# Nanobody substitutions against a Frankia EthD family reductase

The target was an EthD family reductase from Frankia.

Target sequence: MIRWTVFYPKTEGATFDHDYYRDKHIPVFAAALGRSDVEVTRGIDGPHEASATVTFDSLDELKAALAKLDFKFLADDLPNYSTVPGQVQVSETAG

Starting nanobody, numbered sequentially along the chain: EVQLLESGGGEVQPGGSLRLSCAASGFTGPISLMSWYRQAPGKQREWVSTIKRSGSTQYAESVKGRFTISRDNAKNTLYLQMSSLRAEDTAVYYCAAVALDPANYWLEQYWGQGTLVTVKP

Modelled complex:
Amino acid sequence: MIRWTVFYPKTEGATFDHDYYRDKHIPVFAAALGRSDVEVTRGIDGPHEASATVTFDSLDELKAALAKLDFKFLADDLPNYSTVPGQVQVSETAG
Amino acid sequence: EVQLLESGGGEVQPGGSLRLSCAASGFTGPISLMSWYRQAPGKQREWVSTIKRSGSTQYAESVKGRFTISRDNAKNTLYLQMSSLRAEDTAVYYCAAVALDPANYWLEQYWGQGTLVTVKP
Repeated sequence: MIRWTVFYPKTEGATFDHDYYRDKHIPVFAAALGRSDVEVTRGIDGPHEASATVTFDSLDELKAALAKLDFKFLADDLPNYSTVPGQVQVSETAG
Repeated sequence: EVQLLESGGGEVQPGGSLRLSCAASGFTGPISLMSWYRQAPGKQREWVSTIKRSGSTQYAESVKGRFTISRDNAKNTLYLQMSSLRAEDTAVYYCAAVALDPANYWLEQYWGQGTLVTVKP
């Protein structure tokens, strides 16, 4: 099981619009992937404001899914909800 | 190779002005936004200002009305005009850009090496 997560860091002075992210951004992202199972989190404590997670059966499936994304849309929409970009972690189930 | 090269830092008296520049090169895709950040001694790096591809701008409350971000698209150069400088503006100022990272298939933030601004009494 491959896990793809984007984490949005807390940065002094920067902001994150959780309602826009959940209600406007994520639905477009999910639709581009043909998925309905994007897990969205709001940070309570720690270094991140928010995250979104999608899982895949393999790295090949992840690569194919990401190739469907409109990076022009992602670049243009980012400033509508965050002053800073997210950081991607790709992980594999370890136990 | 992506590069962000800052210049224009230096020493200035309180109330003075400086203009920072950041030359961007080596990007293979569109730049979503460009920003200035700063880090004072003993403090965490903080966001200062952003200019989006659309040309719209945002500022941290601490610099609003004193700093102006702008961009020269022909030269692919970001500017920060700083005025009414105060001692608390002393910091290393970093240029940053958000663009596609082809290796990771996602948007990444790229950083310059920083330029020092010192406001002296």

All structures and binding outcomes here were computed predictions, and none was measured experimentally.

## CDR3 and its neighbouring loops

The first candidate, R53→E + W106→R + Q109→Y, ranked far lower than the starting design, which remained the current lead. Binder W106 had rested against target W4, V6, F29, L69, L74 and V88. R53 had formed a salt bridge with target D76, and Q109 had touched target P85. The candidate could not be placed reliably. Arginine probably suited those nonpolar surroundings poorly, though its effect was not isolated.

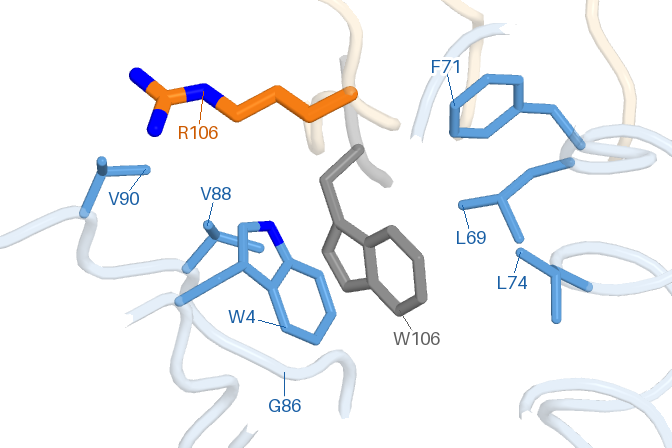
Binder W106→R near target W4, L69, F71, L74 and V88, with the old side chain gray, the new one orange and target residues blue. Throughout, dashed lines are the polar contacts of just the one model drawn; a bond that most other predictions lack is treated as absent in the text.

L33→F ranked about level with the current lead and was not kept. In CDR1, phenylalanine retained leucine's contact with target P79 and also reached L78, without evident benefit.

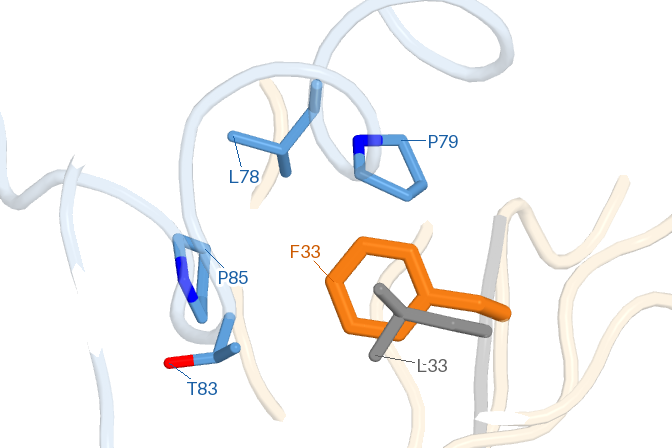
Binder L33→F beside target L78, P79, T83 and P85.

L100→V also left the ranking essentially unchanged and was set aside. Both aliphatic side chains met target F71 from CDR3, suggesting that this contact tolerated a shorter residue.

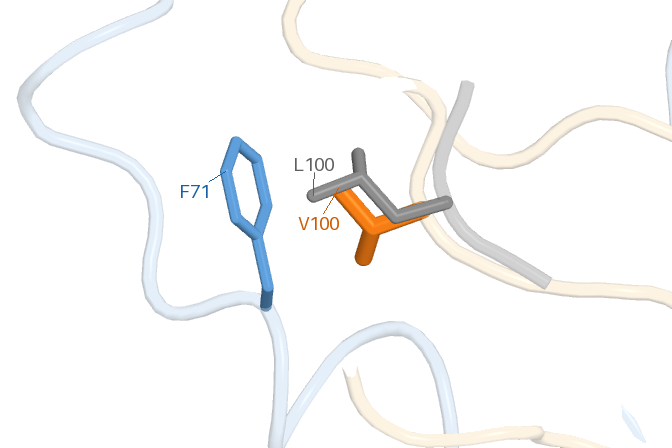
Binder L100→V beside target F71.

V98→I + Y105→W + W106→Y + L107→V ranked far lower and was dropped. Around the W106 site in CDR3, V98 had met target P85, Y105 target L66, and L107 target L74, A75 and L78. Each substitution kept its chemical class, so shape may have mattered, but no dependable complex emerged to show how.

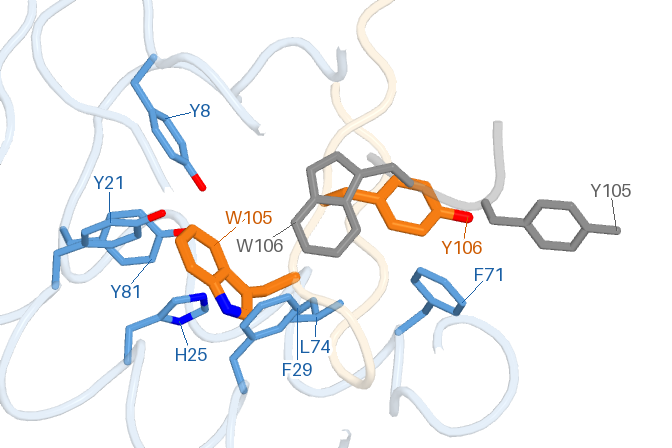
Binder W106→Y and Y105→W, overlaid on the earlier pose, near target Y21, H25, F29, F71 and L74.

## CDR2 and CDR3

K52→Y ranked higher and became the current lead. Both residues lay against target P79 from CDR2, and an aromatic face may have suited the proline ring better than flexible lysine did. Binder W47 gained target V84 and W106 gained target L66, while S32 lost its hydrogen bond and packing with target A75, and L33 lost target P79.

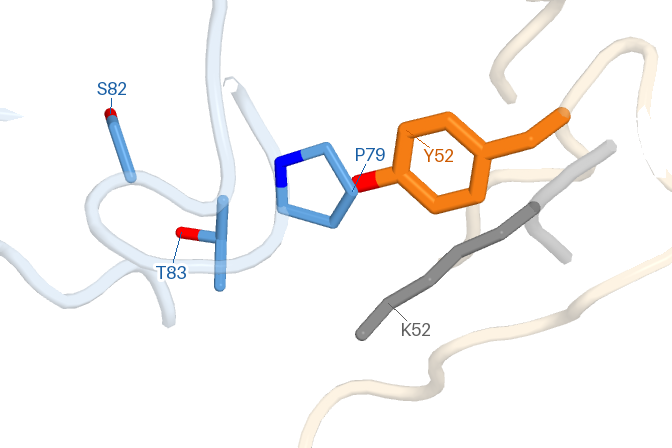
Binder K52→Y beside target P79, S82 and T83.

With R53→K + Y105→D + L107→V + Q109→I, the design ranked far lower, and the current lead stood. Lysine preserved the positive charge that had paired with target D76, but aspartate replaced a ring that had rested on target L66. The side chains facing target A75 and P85 changed too. The modelled placement was too uncertain to identify a cause.

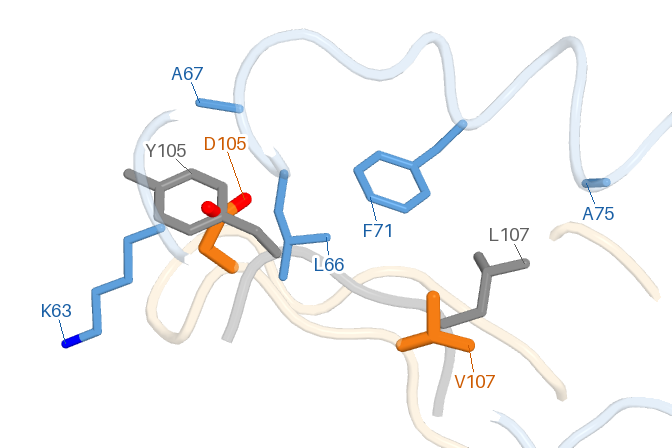
Binder L107→V and Y105→D, overlaid on the earlier pose, near target K63, L66, F71 and A75.

Y52→K + Q58→H + N104→K + Y105→W ranked lower and was discarded. Binder W105 spread beyond target L66 to L59, L62, K63 and V90, while binder H58 and K104 found no consistent partner. K52 still touched target P79. Undoing the favorable tyrosine plausibly contributed, and the broader packing at 105 did not rescue the combination.

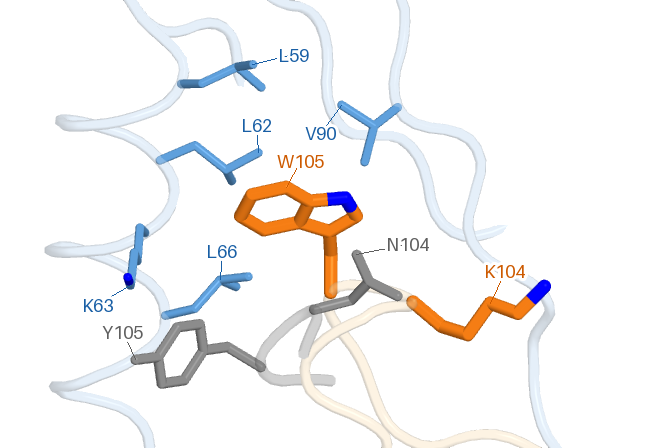
Binder Y105→W and N104→K near target L59, L62, K63, L66 and V90, with the old binder overlaid on the new pose.

R53→E + W106→M + Q109→M ranked far lower and was not carried forward. Binder W106 had been touching target W4, L66, F71 and V88, and methionine, though nonpolar, lacked its broad, flat ring. Glutamate also reversed the charge facing target D76. Either could have hurt, but there was no trustworthy pose to inspect.

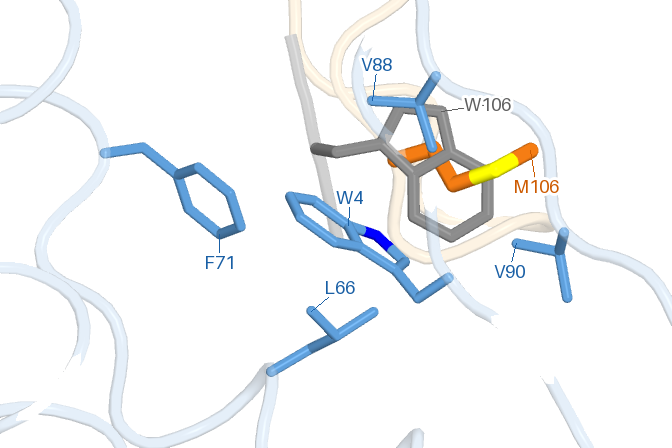
Binder W106→M near target W4, L66, F71 and V88.

## Around target F71

S32→Y ranked far higher and became the current lead. In CDR1, serine had only grazed target A75, whereas tyrosine lay against F71, K72 and A75. Its longer reach over this helix probably helped in this particular design, even as binder W47 lost target A14 and W106 lost target L66.

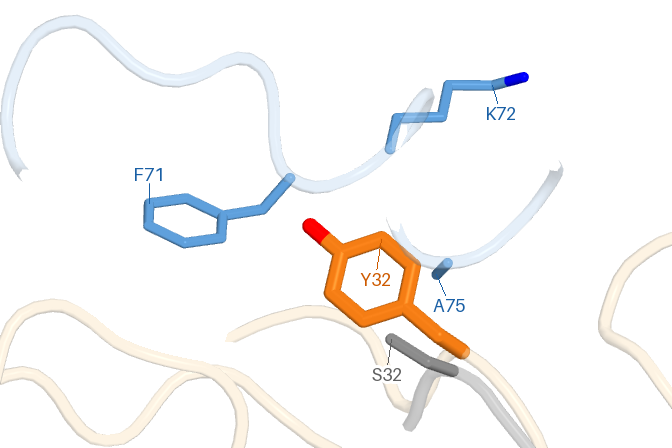
Binder S32→Y beside target F71, K72 and A75.

Y52→M + L100→W + W106→I + L107→Y came out far lower and was dropped. Binder W106 had contacted target W4, F29, L69, F71, L74 and V88, of which isoleucine kept only V88, a likely source of the decline. M52 still met target P79, and W100 and Y107 both met target F71, although position 107 lost target A75.

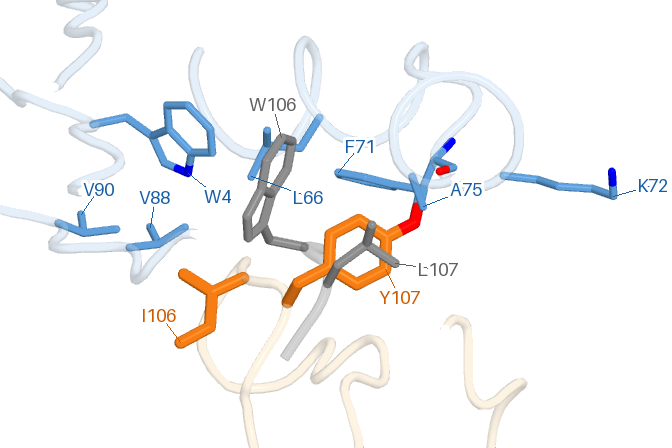
Binder W106→I and L107→Y near target W4, F71, A75 and V88.

R53→S + S56→I + L100→Y + N104→I ranked higher, and all four passed into the current lead. Binder Y100 replaced leucine against target F71, perhaps allowing favorable packing between rings. R53 had already lost its salt bridge, and serine merely brushed target D76. Position 56 still had no steady partner, and 104 still only skimmed target L66. These contacts did not clearly explain the gain.

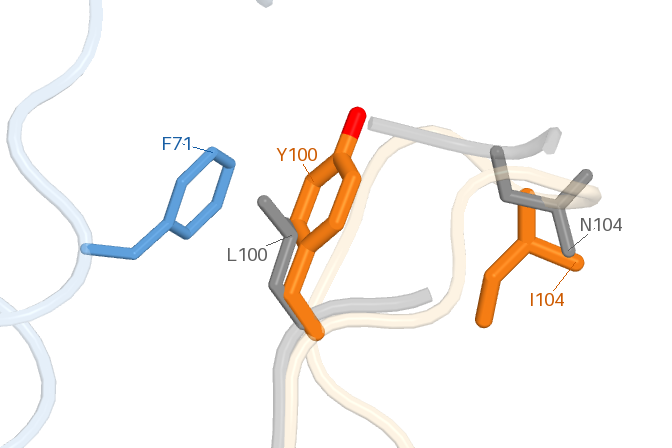
Binder L100→Y and N104→I with target F71.

W106→G, made alone, ranked far lower, so tryptophan stayed. Packing against target W4, F29, L66, L69, F71, L74 and V88 shrank to a glancing contact with F71. New contacts from binder Y52 and Y105 did not compensate. This candidate isolated the importance of W106, most likely as the side chain filling a hydrophobic pocket.

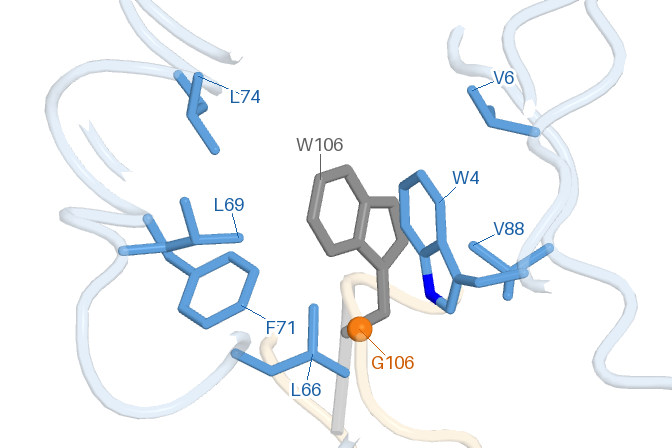
Binder W106→G among target W4, V6, L66, L69, F71, L74 and V88.

## Along target F71 to P85

L33→M + Q58→K + V98→A ranked higher and took over as the current lead. Binder L33 had scarcely reached target L78, while methionine lay along L78, T83, V84 and P85, perhaps helped by its flexibility. In CDR2, K58 turned faint contacts into a hydrogen bond to the target P79 backbone and packing against T83. A98 retained target P85. Framework Y37 and W47 gained contacts and W106 lost some, and no single substitution could be credited.

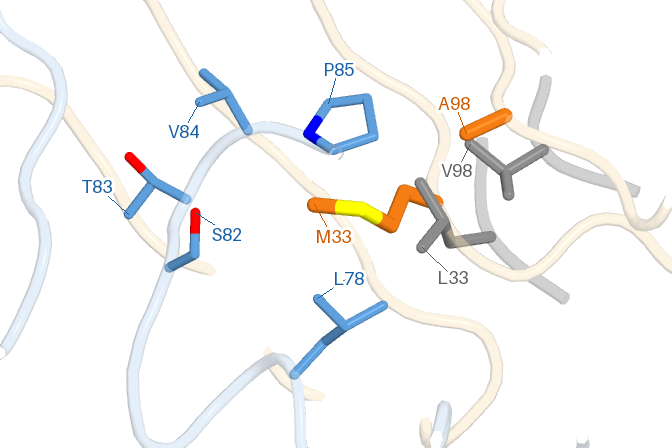
Binder L33→M and V98→A beside target L78, T83, V84 and P85.

The reversal Y32→S ranked about the same, and Y32 was retained. Serine gave up tyrosine's packing against target F71, K72 and A75, leaving only light contact with F71 and A75. The contacts did not explain why this cost so little. Substitutions adopted in between may have made the ring less necessary.

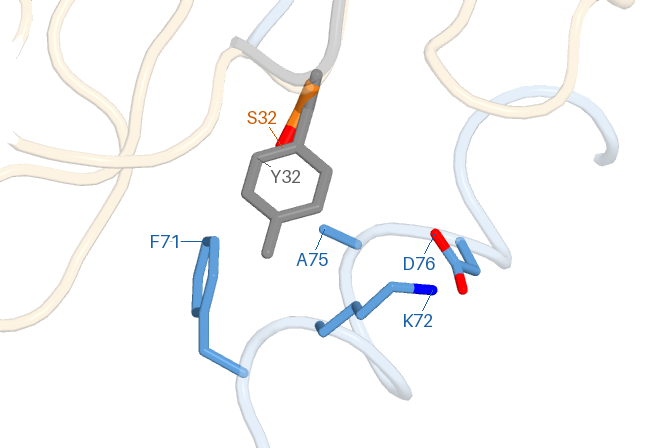
Binder Y32→S beside target F71, K72, A75 and D76.

T50→Y made no appreciable difference to the ranking and was not adopted. This CDR2 position exchanged a hydrogen bond to the target T83 backbone for packing against that residue. Binder Y52 gained a hydrogen bond to the target A75 backbone and contact with D76, while M33 lost target T83, V84 and P85. Gains and losses may have cancelled.

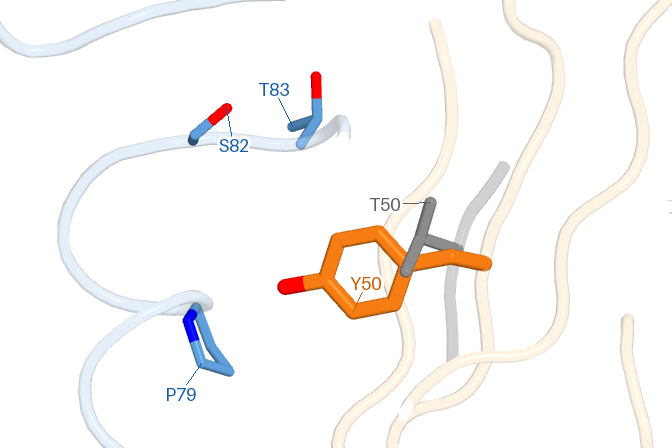
Binder T50→Y beside target P79, S82 and T83.

M33→F + K58→T + Y100→N + Y105→L ranked far lower, leaving the current lead in place. Binder F33 reached target A75 but lost T83 and V84, and T58 lacked the hydrogen bond to target P79. N100 hardly met target F71. L105 only grazed target L66, where tyrosine had covered K63, L66 and A67. Thinner contact across several patches probably added up.

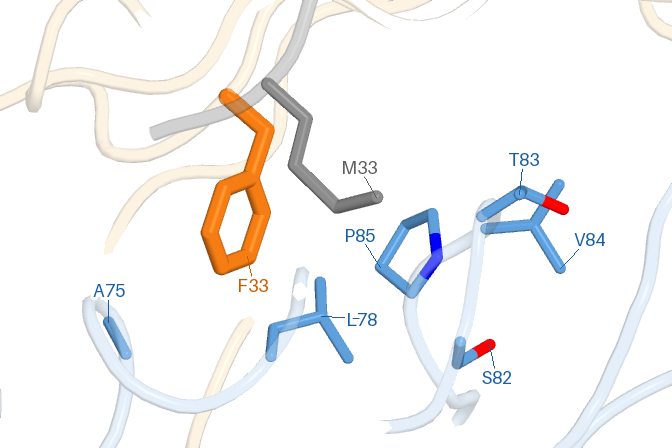
Binder M33→F near target A75, L78, T83, V84 and P85.

## The whole interface

The best design carried S32→Y + L33→M + K52→Y + R53→S + S56→I + Q58→K + V98→A + L100→Y + N104→I. It ranked far higher than the start, with a confidently predicted interface.

Final sequence: EVQLLESGGGEVQPGGSLRLSCAASGFTGPIYMMSWYRQAPGKQREWVSTIYSSGITKYAESVKGRFTISRDNAKNTLYLQMSSLRAEDTAVYYCAAAAYDPAIYWLEQYWGQGTLVTVKP

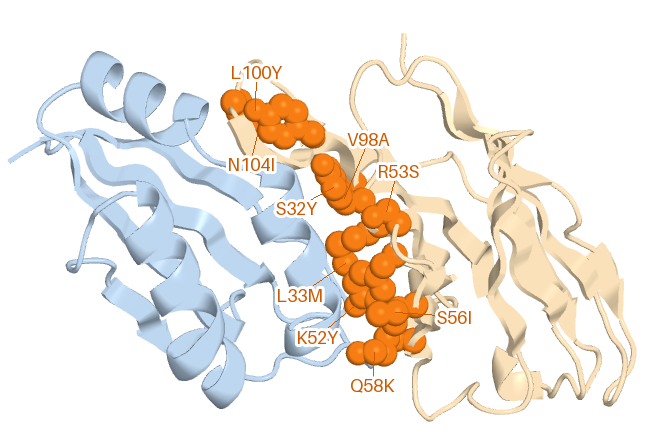
The final complex, with the target pale blue, the binder pale orange and side chains differing from the start as orange spheres.

Above all, the predictions favored tryptophan at binder position 106, against target W4, F29, F71 and V88. They also favored tyrosine at 52, against target L78 and P79. Tyrosine at 32, over target F71 to A75, helped greatly when introduced but was dispensable later.

Support for flexible M33 along target L78 to P85, hydrogen-bonding K58, aromatic Y100 and Y105, and aliphatic L107 came only from combined substitutions. Framework Y37 and W47 lay against the target loops around T11 and V84 but were never varied.

The predictions disfavored every candidate that replaced W106, whether with a charged, aliphatic, tiny or other aromatic residue. They also gave no reason to add bulk merely for more contact: phenylalanine at 33 and tyrosine at 50 brought no gain alone, and tryptophan at 105 appeared only in candidates that ranked lower.